The starting design is a 64-residue minibinder that lays two helices against a putative oxidoreductase from Actinomycetes, possibly a single domain of that protein. All structures and effects on binding described here come from computer prediction, and none has been measured.

Target: MMTVYDSALTMEETTLRDAMSRFATGVSVVTVGGEHTHGMTANAFTCVSLDPPLVLCCVARKATMHAAIEGARRFAVSVMGGDQERTARYFADKRRPRGRAQFDVVDWQPGPHTGAPLLSGALAWLECEVAQWHEGGDHTIFLGRVLGCRRGPDSPALLFYGSDFHQIR

Starting design: NDELYLSFEELAGIAMQMLLSAAGFDGTELTPELLREMRRTAFKVADVVDRPQREARRERRRAQ

In the binder's first helix, M18 and L19 rest on target strands around T46, L56, C58 and I141, while F25 reaches the target's N43 and F160. The connecting loop passes the target's R17 and D138. The second helix runs from the target's G137, across H134 and L143, to D51 and P52. Mutations always refer to the binder, and each variant is built on and compared with the running best, initially this design.

What does P52A do in the second helix, where the binder's proline lies against the target's own P52? It is computed to be strongly favorable and becomes the running best. Alanine keeps the contact, and binder Q53 gains a hydrogen bond to target S49, although binder T41 loses its hold on target G136 and the E135 backbone. Proline cannot donate a backbone hydrogen bond, so replacing it probably allows a more regular helix.

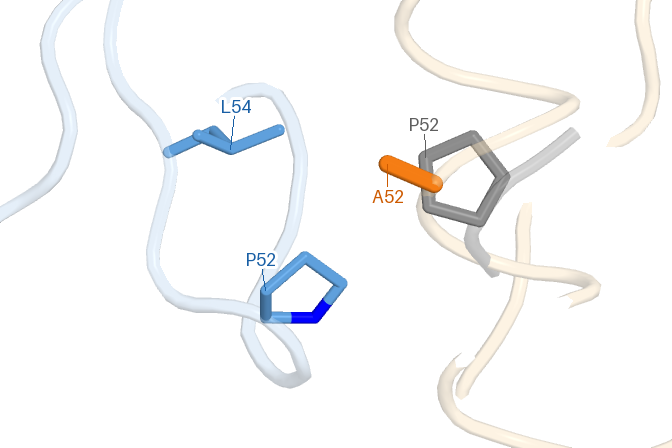
P52A near target P52 and L54, with the old side chain gray, the new one orange and target residues blue. Each close-up shows one of several predicted models, with close polar atoms joined by dashes; the text counts only contacts that most of the models share.

How does T28S fare, given that this loop threonine packs against and hydrogen-bonds to target D138? The prediction is essentially unchanged, and the mutation is not kept. Serine retains the hydrogen bond and makes another, involving backbone, with target R17. Threonine's methyl group appears dispensable.

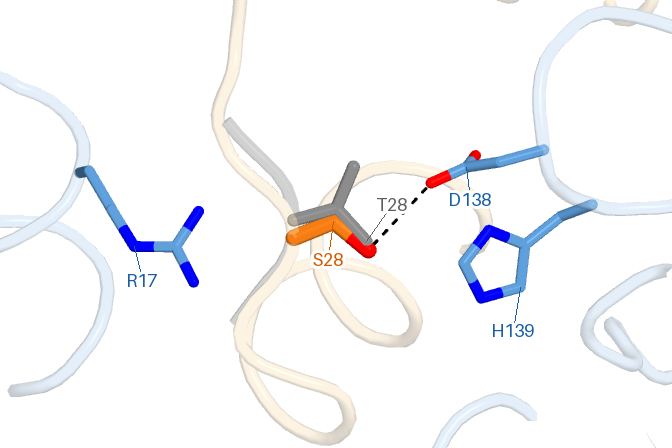
T28S beside target R17, D138 and H139.

What follows from combining L6A, E37D and R60F? Binder L6 and R60 only graze target V48 and D51, respectively, while E37 lies on target G137 and hydrogen-bonds to its backbone. The variant comes out far behind in the prediction, with no reliable placement on the target. Aspartate may be too short to reach G137, but the three mutations cannot be judged separately.

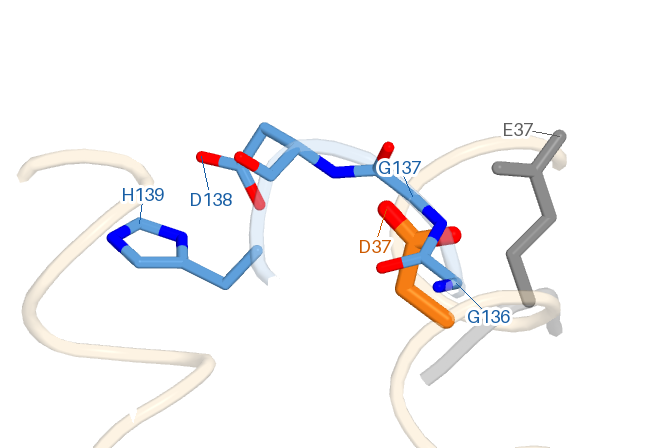
E37D near target G136, G137, D138 and H139, with the variant overlaid on the earlier pose.

What is the effect of A15W, at a first-helix alanine that lightly touches target L56 and I141? It is computed to be very unfavorable, and the binder's position becomes uncertain. The likely reason is that tryptophan's double ring cannot fit between the helix and the target's strands.

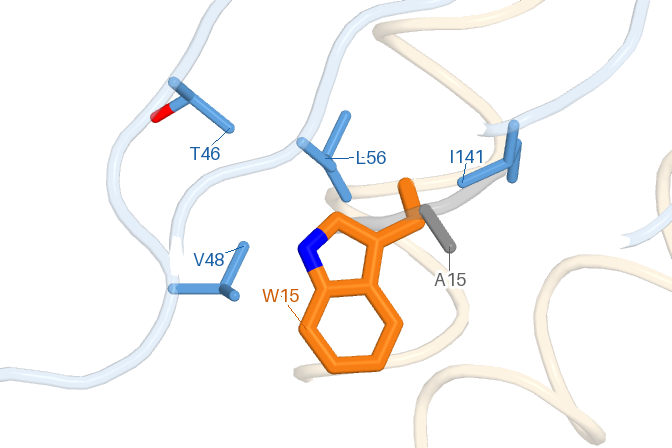
A15W with target T46, V48, L56 and I141.

How do M18Q, T28S and E29D behave together? Binder M18 packs against target A44, F45, T46 and L56, T28 bonds to target D138, and E29 brushes target R17. This variant comes out ahead in the prediction, and all three mutations enter the running best. Glutamine still lies on A44, T46 and L56 and adds a hydrogen bond to the F45 backbone. S28 bonds to R17 and D138, while D29 has no lasting contact. An amide satisfying exposed target backbone is a plausible benefit, but no variant isolates it.

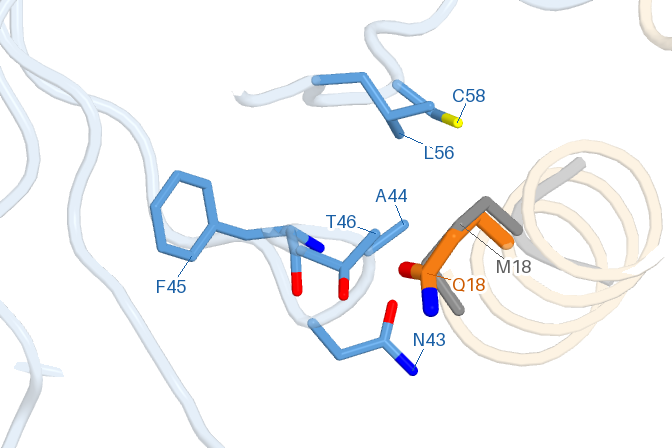
M18Q among target N43, A44, F45, T46, L56 and C58.

What happens with L6V and G24V, where the binder's leucine just reaches target V48 and its glycine just reaches target R17? The pair is computed to be strongly unfavorable. V24 packs against target M20, but V6 makes no steady contact, and neighboring binder Y5 loses its packing and hydrogen bond with target D51. The N-terminal loop may have shifted, though either mutation could contribute to the loss.

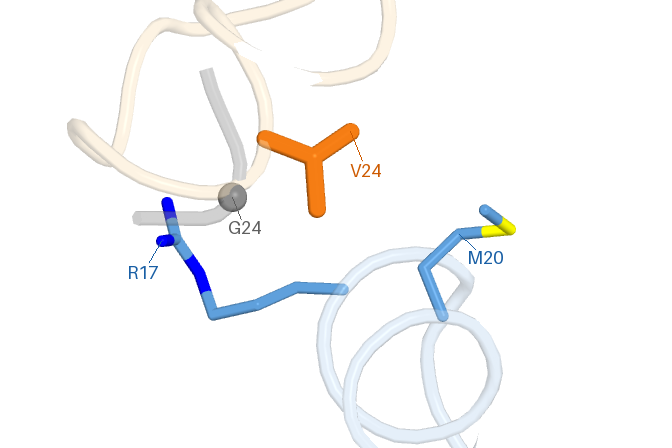
G24V beside target R17 and M20.

Does R51A matter, at a second-helix arginine with no persistent target contact? The prediction stays level, and the running best stands. Alanine makes no contact either, so this charge seems to contribute little.

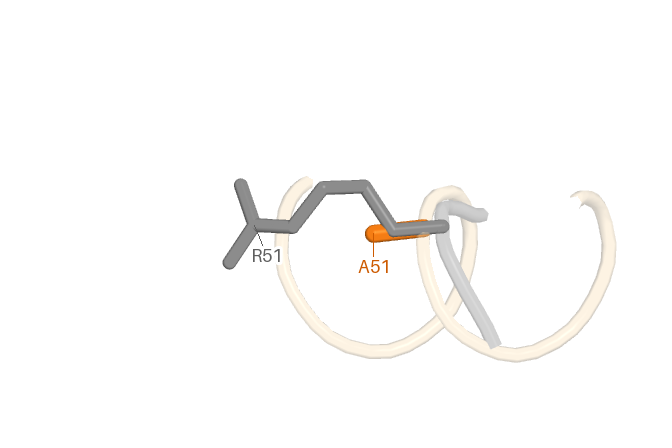
R51A, with no target residue close enough to draw.

What about E3D, in the N-terminal loop, where glutamate has no regular partner on the target? It is computed to be neutral and is not adopted. Aspartate keeps the charge and likewise stays clear of the interface, which probably explains the indifference.

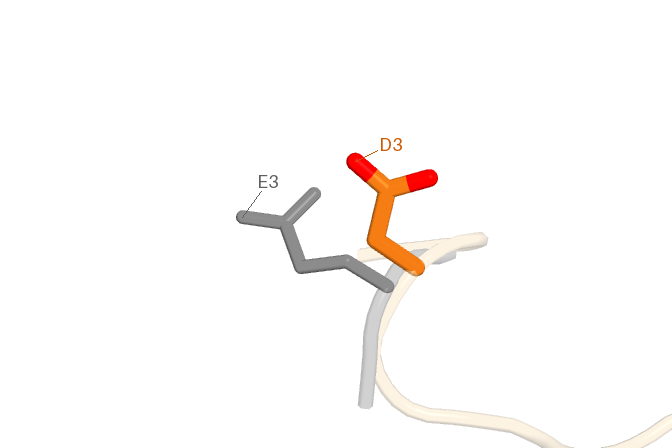
E3D, with no target residue near enough to show.

How does G24V do alone, replacing the first-helix glycine that skims target R17? It comes out behind in the prediction, though by less than it did with L6V. Valine now packs against R17, M20 and S21 on a target helix, so more contact need not mean a better design. Its branched side chain may be awkward to accommodate in this version of the binder.

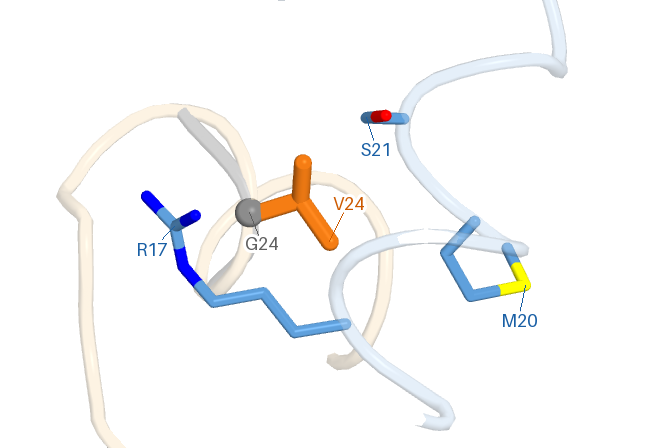
G24V with target R17, M20 and S21.

What does R62A change near the binder's C-terminus, where arginine has no stable contact? The computed result is about the same, so arginine stays. Alanine also makes no contact, suggesting that this end of the helix lies beyond the interface.

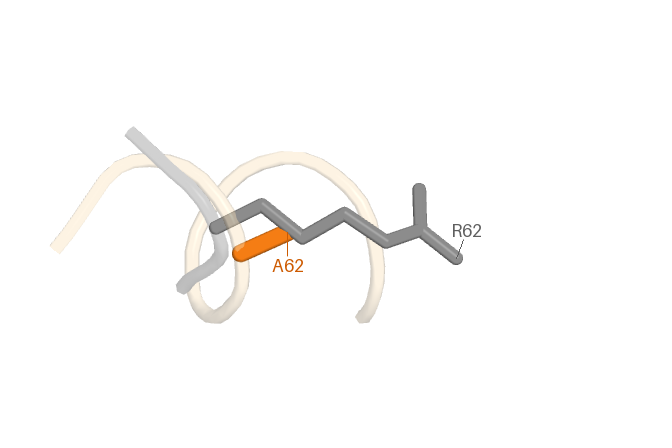
R62A, with no target residue within drawing range.

What comes of I14V, L19I and G27L together? Binder I14 lightly touches target T46 and V48, L19 packs against target C58 and I141, and G27 grazes target R17. The combination falls far behind in the prediction and yields no dependable pose. Isoleucine's branching could spoil the fit at position 19, or the loop may need glycine's flexibility, but neither idea is tested alone.

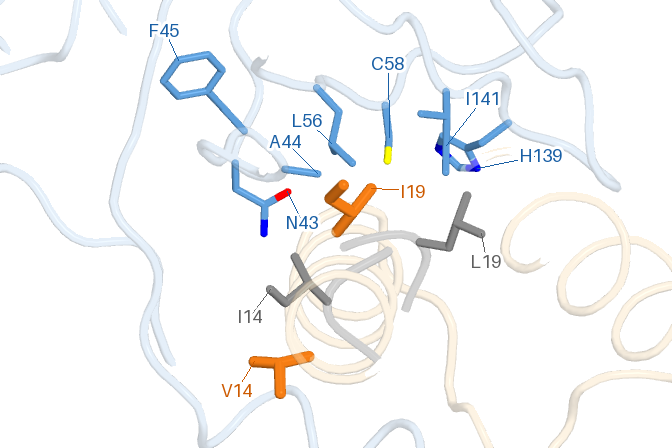
L19I and I14V overlaid on the earlier pose, near target residues including A44, L56, C58 and I141.

How do S21K and A52S fare, when binder S21 has a hydrogen bond involving backbone with target N43 and A52 rests on target P52? They are computed to be unfavorable. Lysine touches target T25 instead of bonding to N43, and binder F25 loses contact with target T41. S52 still meets the proline. The long lysine may displace the first helix, although serine's weaker helix preference could also count.

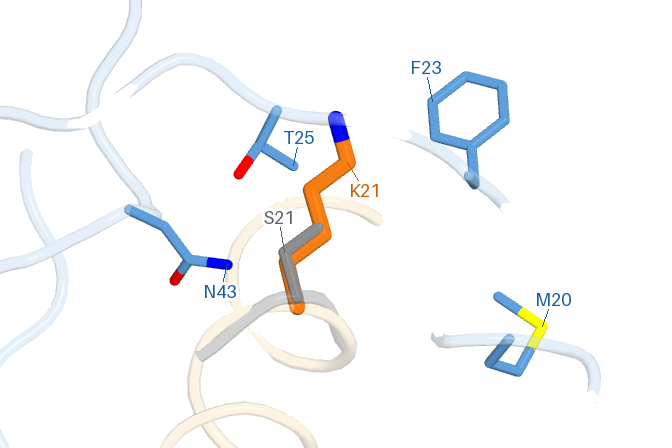
S21K near target M20, F23, T25 and N43.

What results from A15I and L34N, where the alanine barely reaches target L56 and I141 and the leucine covers target G137 and D138? The variant ties with the running best in the prediction and is set aside. I15 packs against L56, and N34 hydrogen-bonds to the D138 backbone. However, binder D26 loses its packing on target H139, and S28 its bond to D138. Gains and losses may cancel, and position 15 evidently has room for isoleucine in this pairing.

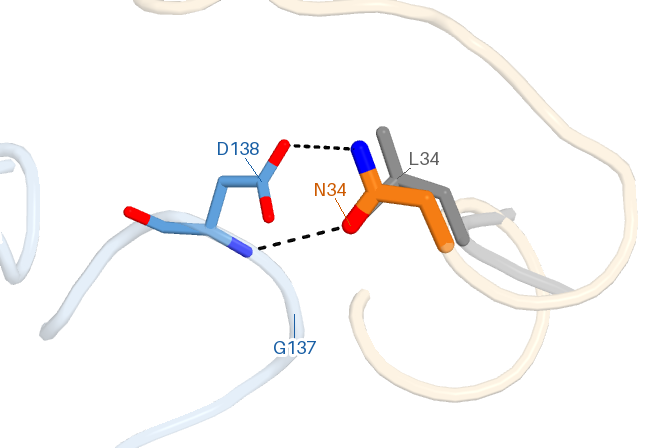
L34N beside target G137 and D138.

What is the combined effect of Y5W, I14L and M38I? Binder Y5 packs against and hydrogen-bonds to target D51, I14 brushes target T46 and V48, and M38 brushes target D138. The variant comes out behind in the prediction. Tryptophan, lacking tyrosine's hydroxyl, finds no steady partner. L14 packs against T46, I38 grazes target G136, and binder K44 leaves target H134. The lost contacts may matter, but the cost cannot be assigned to one mutation.

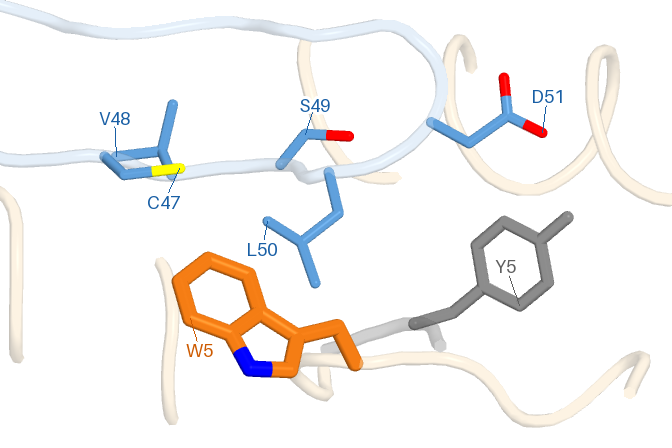
Y5W near target C47, V48, S49, L50 and D51.

What does P32D do early in the second helix, where proline makes no consistent target contact? It leaves the prediction about level and is not retained. Aspartate makes no contact either. Both residues suit the start of a helix, which may explain the contrast with position 52.

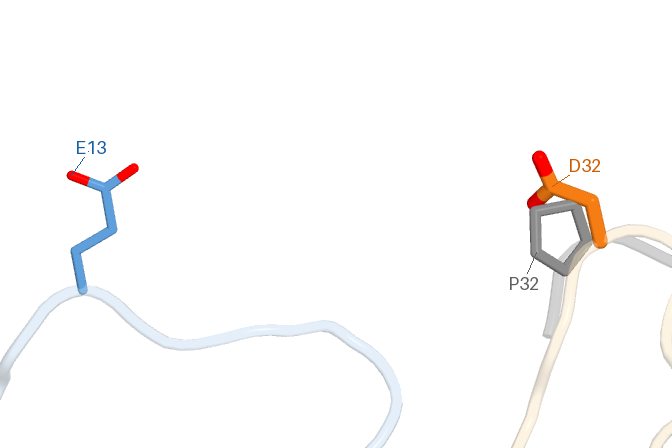
P32D with target E13.

How does V48A affect the design, given that this second-helix valine packs against target Q132 and L143? It is computed to make little difference, and valine remains. Alanine only grazes those residues and target H134, suggesting that the valine's packing is not essential.

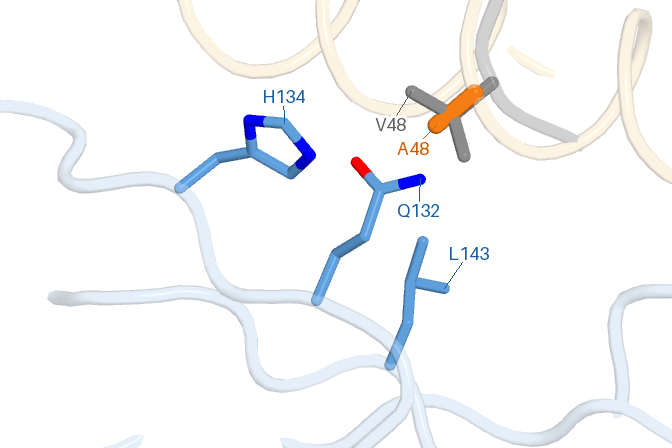
V48A beside target Q132, H134 and L143.

What happens when G13D accompanies G24V? Both glycines are in the first helix, G13 without steady target contact and G24 just touching target R17. The pair is computed to be favorable and joins the running best. V24 packs against target M20, while D13 has no lasting contact. Since G24V alone comes out behind, G13D makes the difference, which its contacts do not explain. Replacing a flexible glycine may steady the helix and help it accommodate valine.

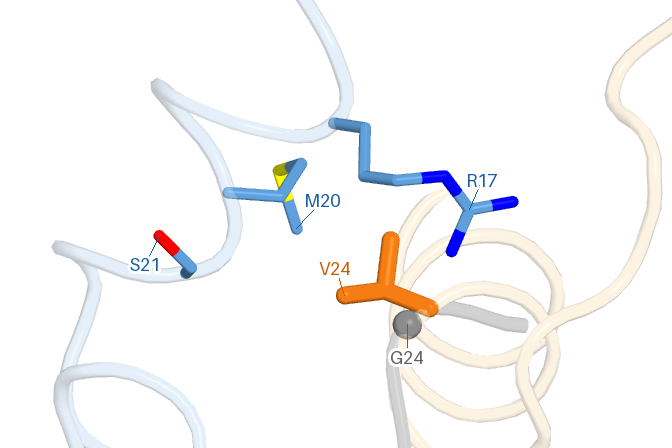
G24V near target R17, M20 and S21.

How do Q18H and V24A compare? Binder Q18 lies on target A44, T46 and L56 and bonds to the F45 backbone, while V24 rests on target M20. The prediction shows no real change, so neither is kept. Histidine preserves the packing without the hydrogen bond, and alanine barely reaches M20. Binder L20 and V45 gain contacts with target M20 and L143, respectively, perhaps compensating.

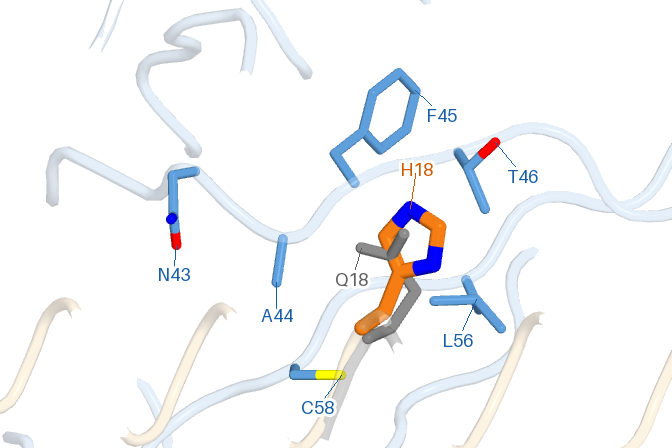
Q18H among target N43, A44, F45, T46, L56 and C58.

What does L6I do, at the loop leucine that lightly touches target V48? It comes out even in the prediction and is not carried forward. Isoleucine packs against V48, but binder Y5 loses target D51, and binder Q53 its bond to target S49. The new packing may offset these losses. Losing the Y5 contact is therefore unlikely to be the whole explanation for the earlier setbacks involving L6V and Y5W.

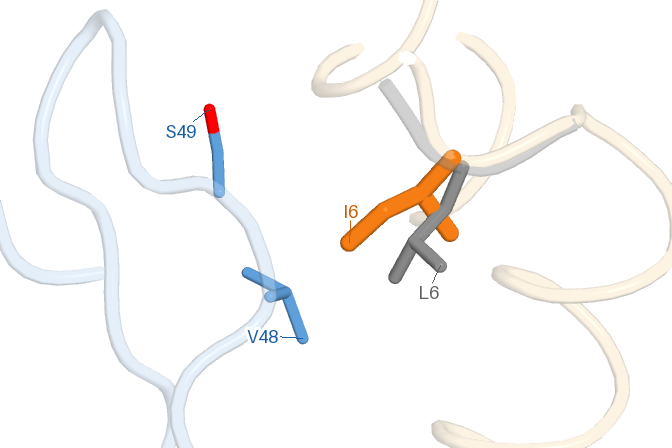
L6I beside target V48 and S49.

The best design overall carries G13D, M18Q, G24V, T28S, E29D and P52A. It comes out far ahead of the start in the prediction, with a confidently modelled interface.

Final design: NDELYLSFEELADIAMQQLLSAAVFDGSDLTPELLREMRRTAFKVADVVDRAQREARRERRRAQ

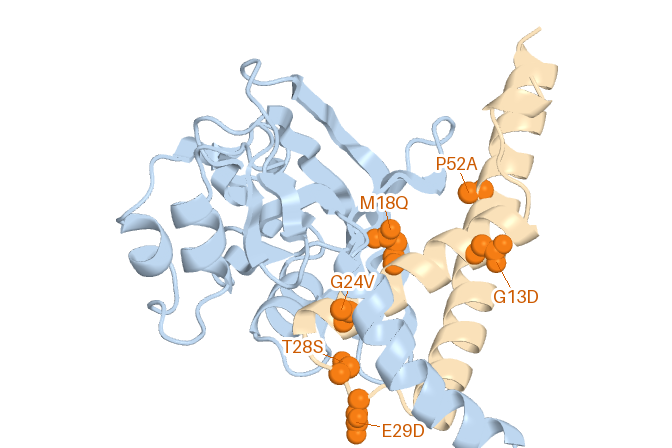
The final complex, with the target pale blue, the binder pale orange and side chains that differ from the start as orange spheres.

For this target, the predictions favor a nonpolar core on its strands: binder L11 and V49 against target V48, L19 against C58 and I141, V45 against H134 and I141, and aromatic F25 against N43 and F160. Polar groups complete the modelled interface, with binder Q18, E37 and T41 bonding to target backbone at F45, G137 and E135, and binder Y5, D26, S28 and Q53 bonding to target D51, H139, D138 and S49. Most of these roles rest on contacts rather than isolated mutations, and position 18 also accepts histidine alongside V24A.

The clearest predicted preference is for helix-friendly alanine over proline at binder position 52. Valine at 24 is favored only in company with D13, while positions 3, 32, 48, 51 and 62 tolerate the substitutions tried. The predictions argue against tryptophan's bulk at 15 and, less directly because other mutations came with them, against shortening L6 or E37, reshaping L19, or putting large side chains at 21 or 27.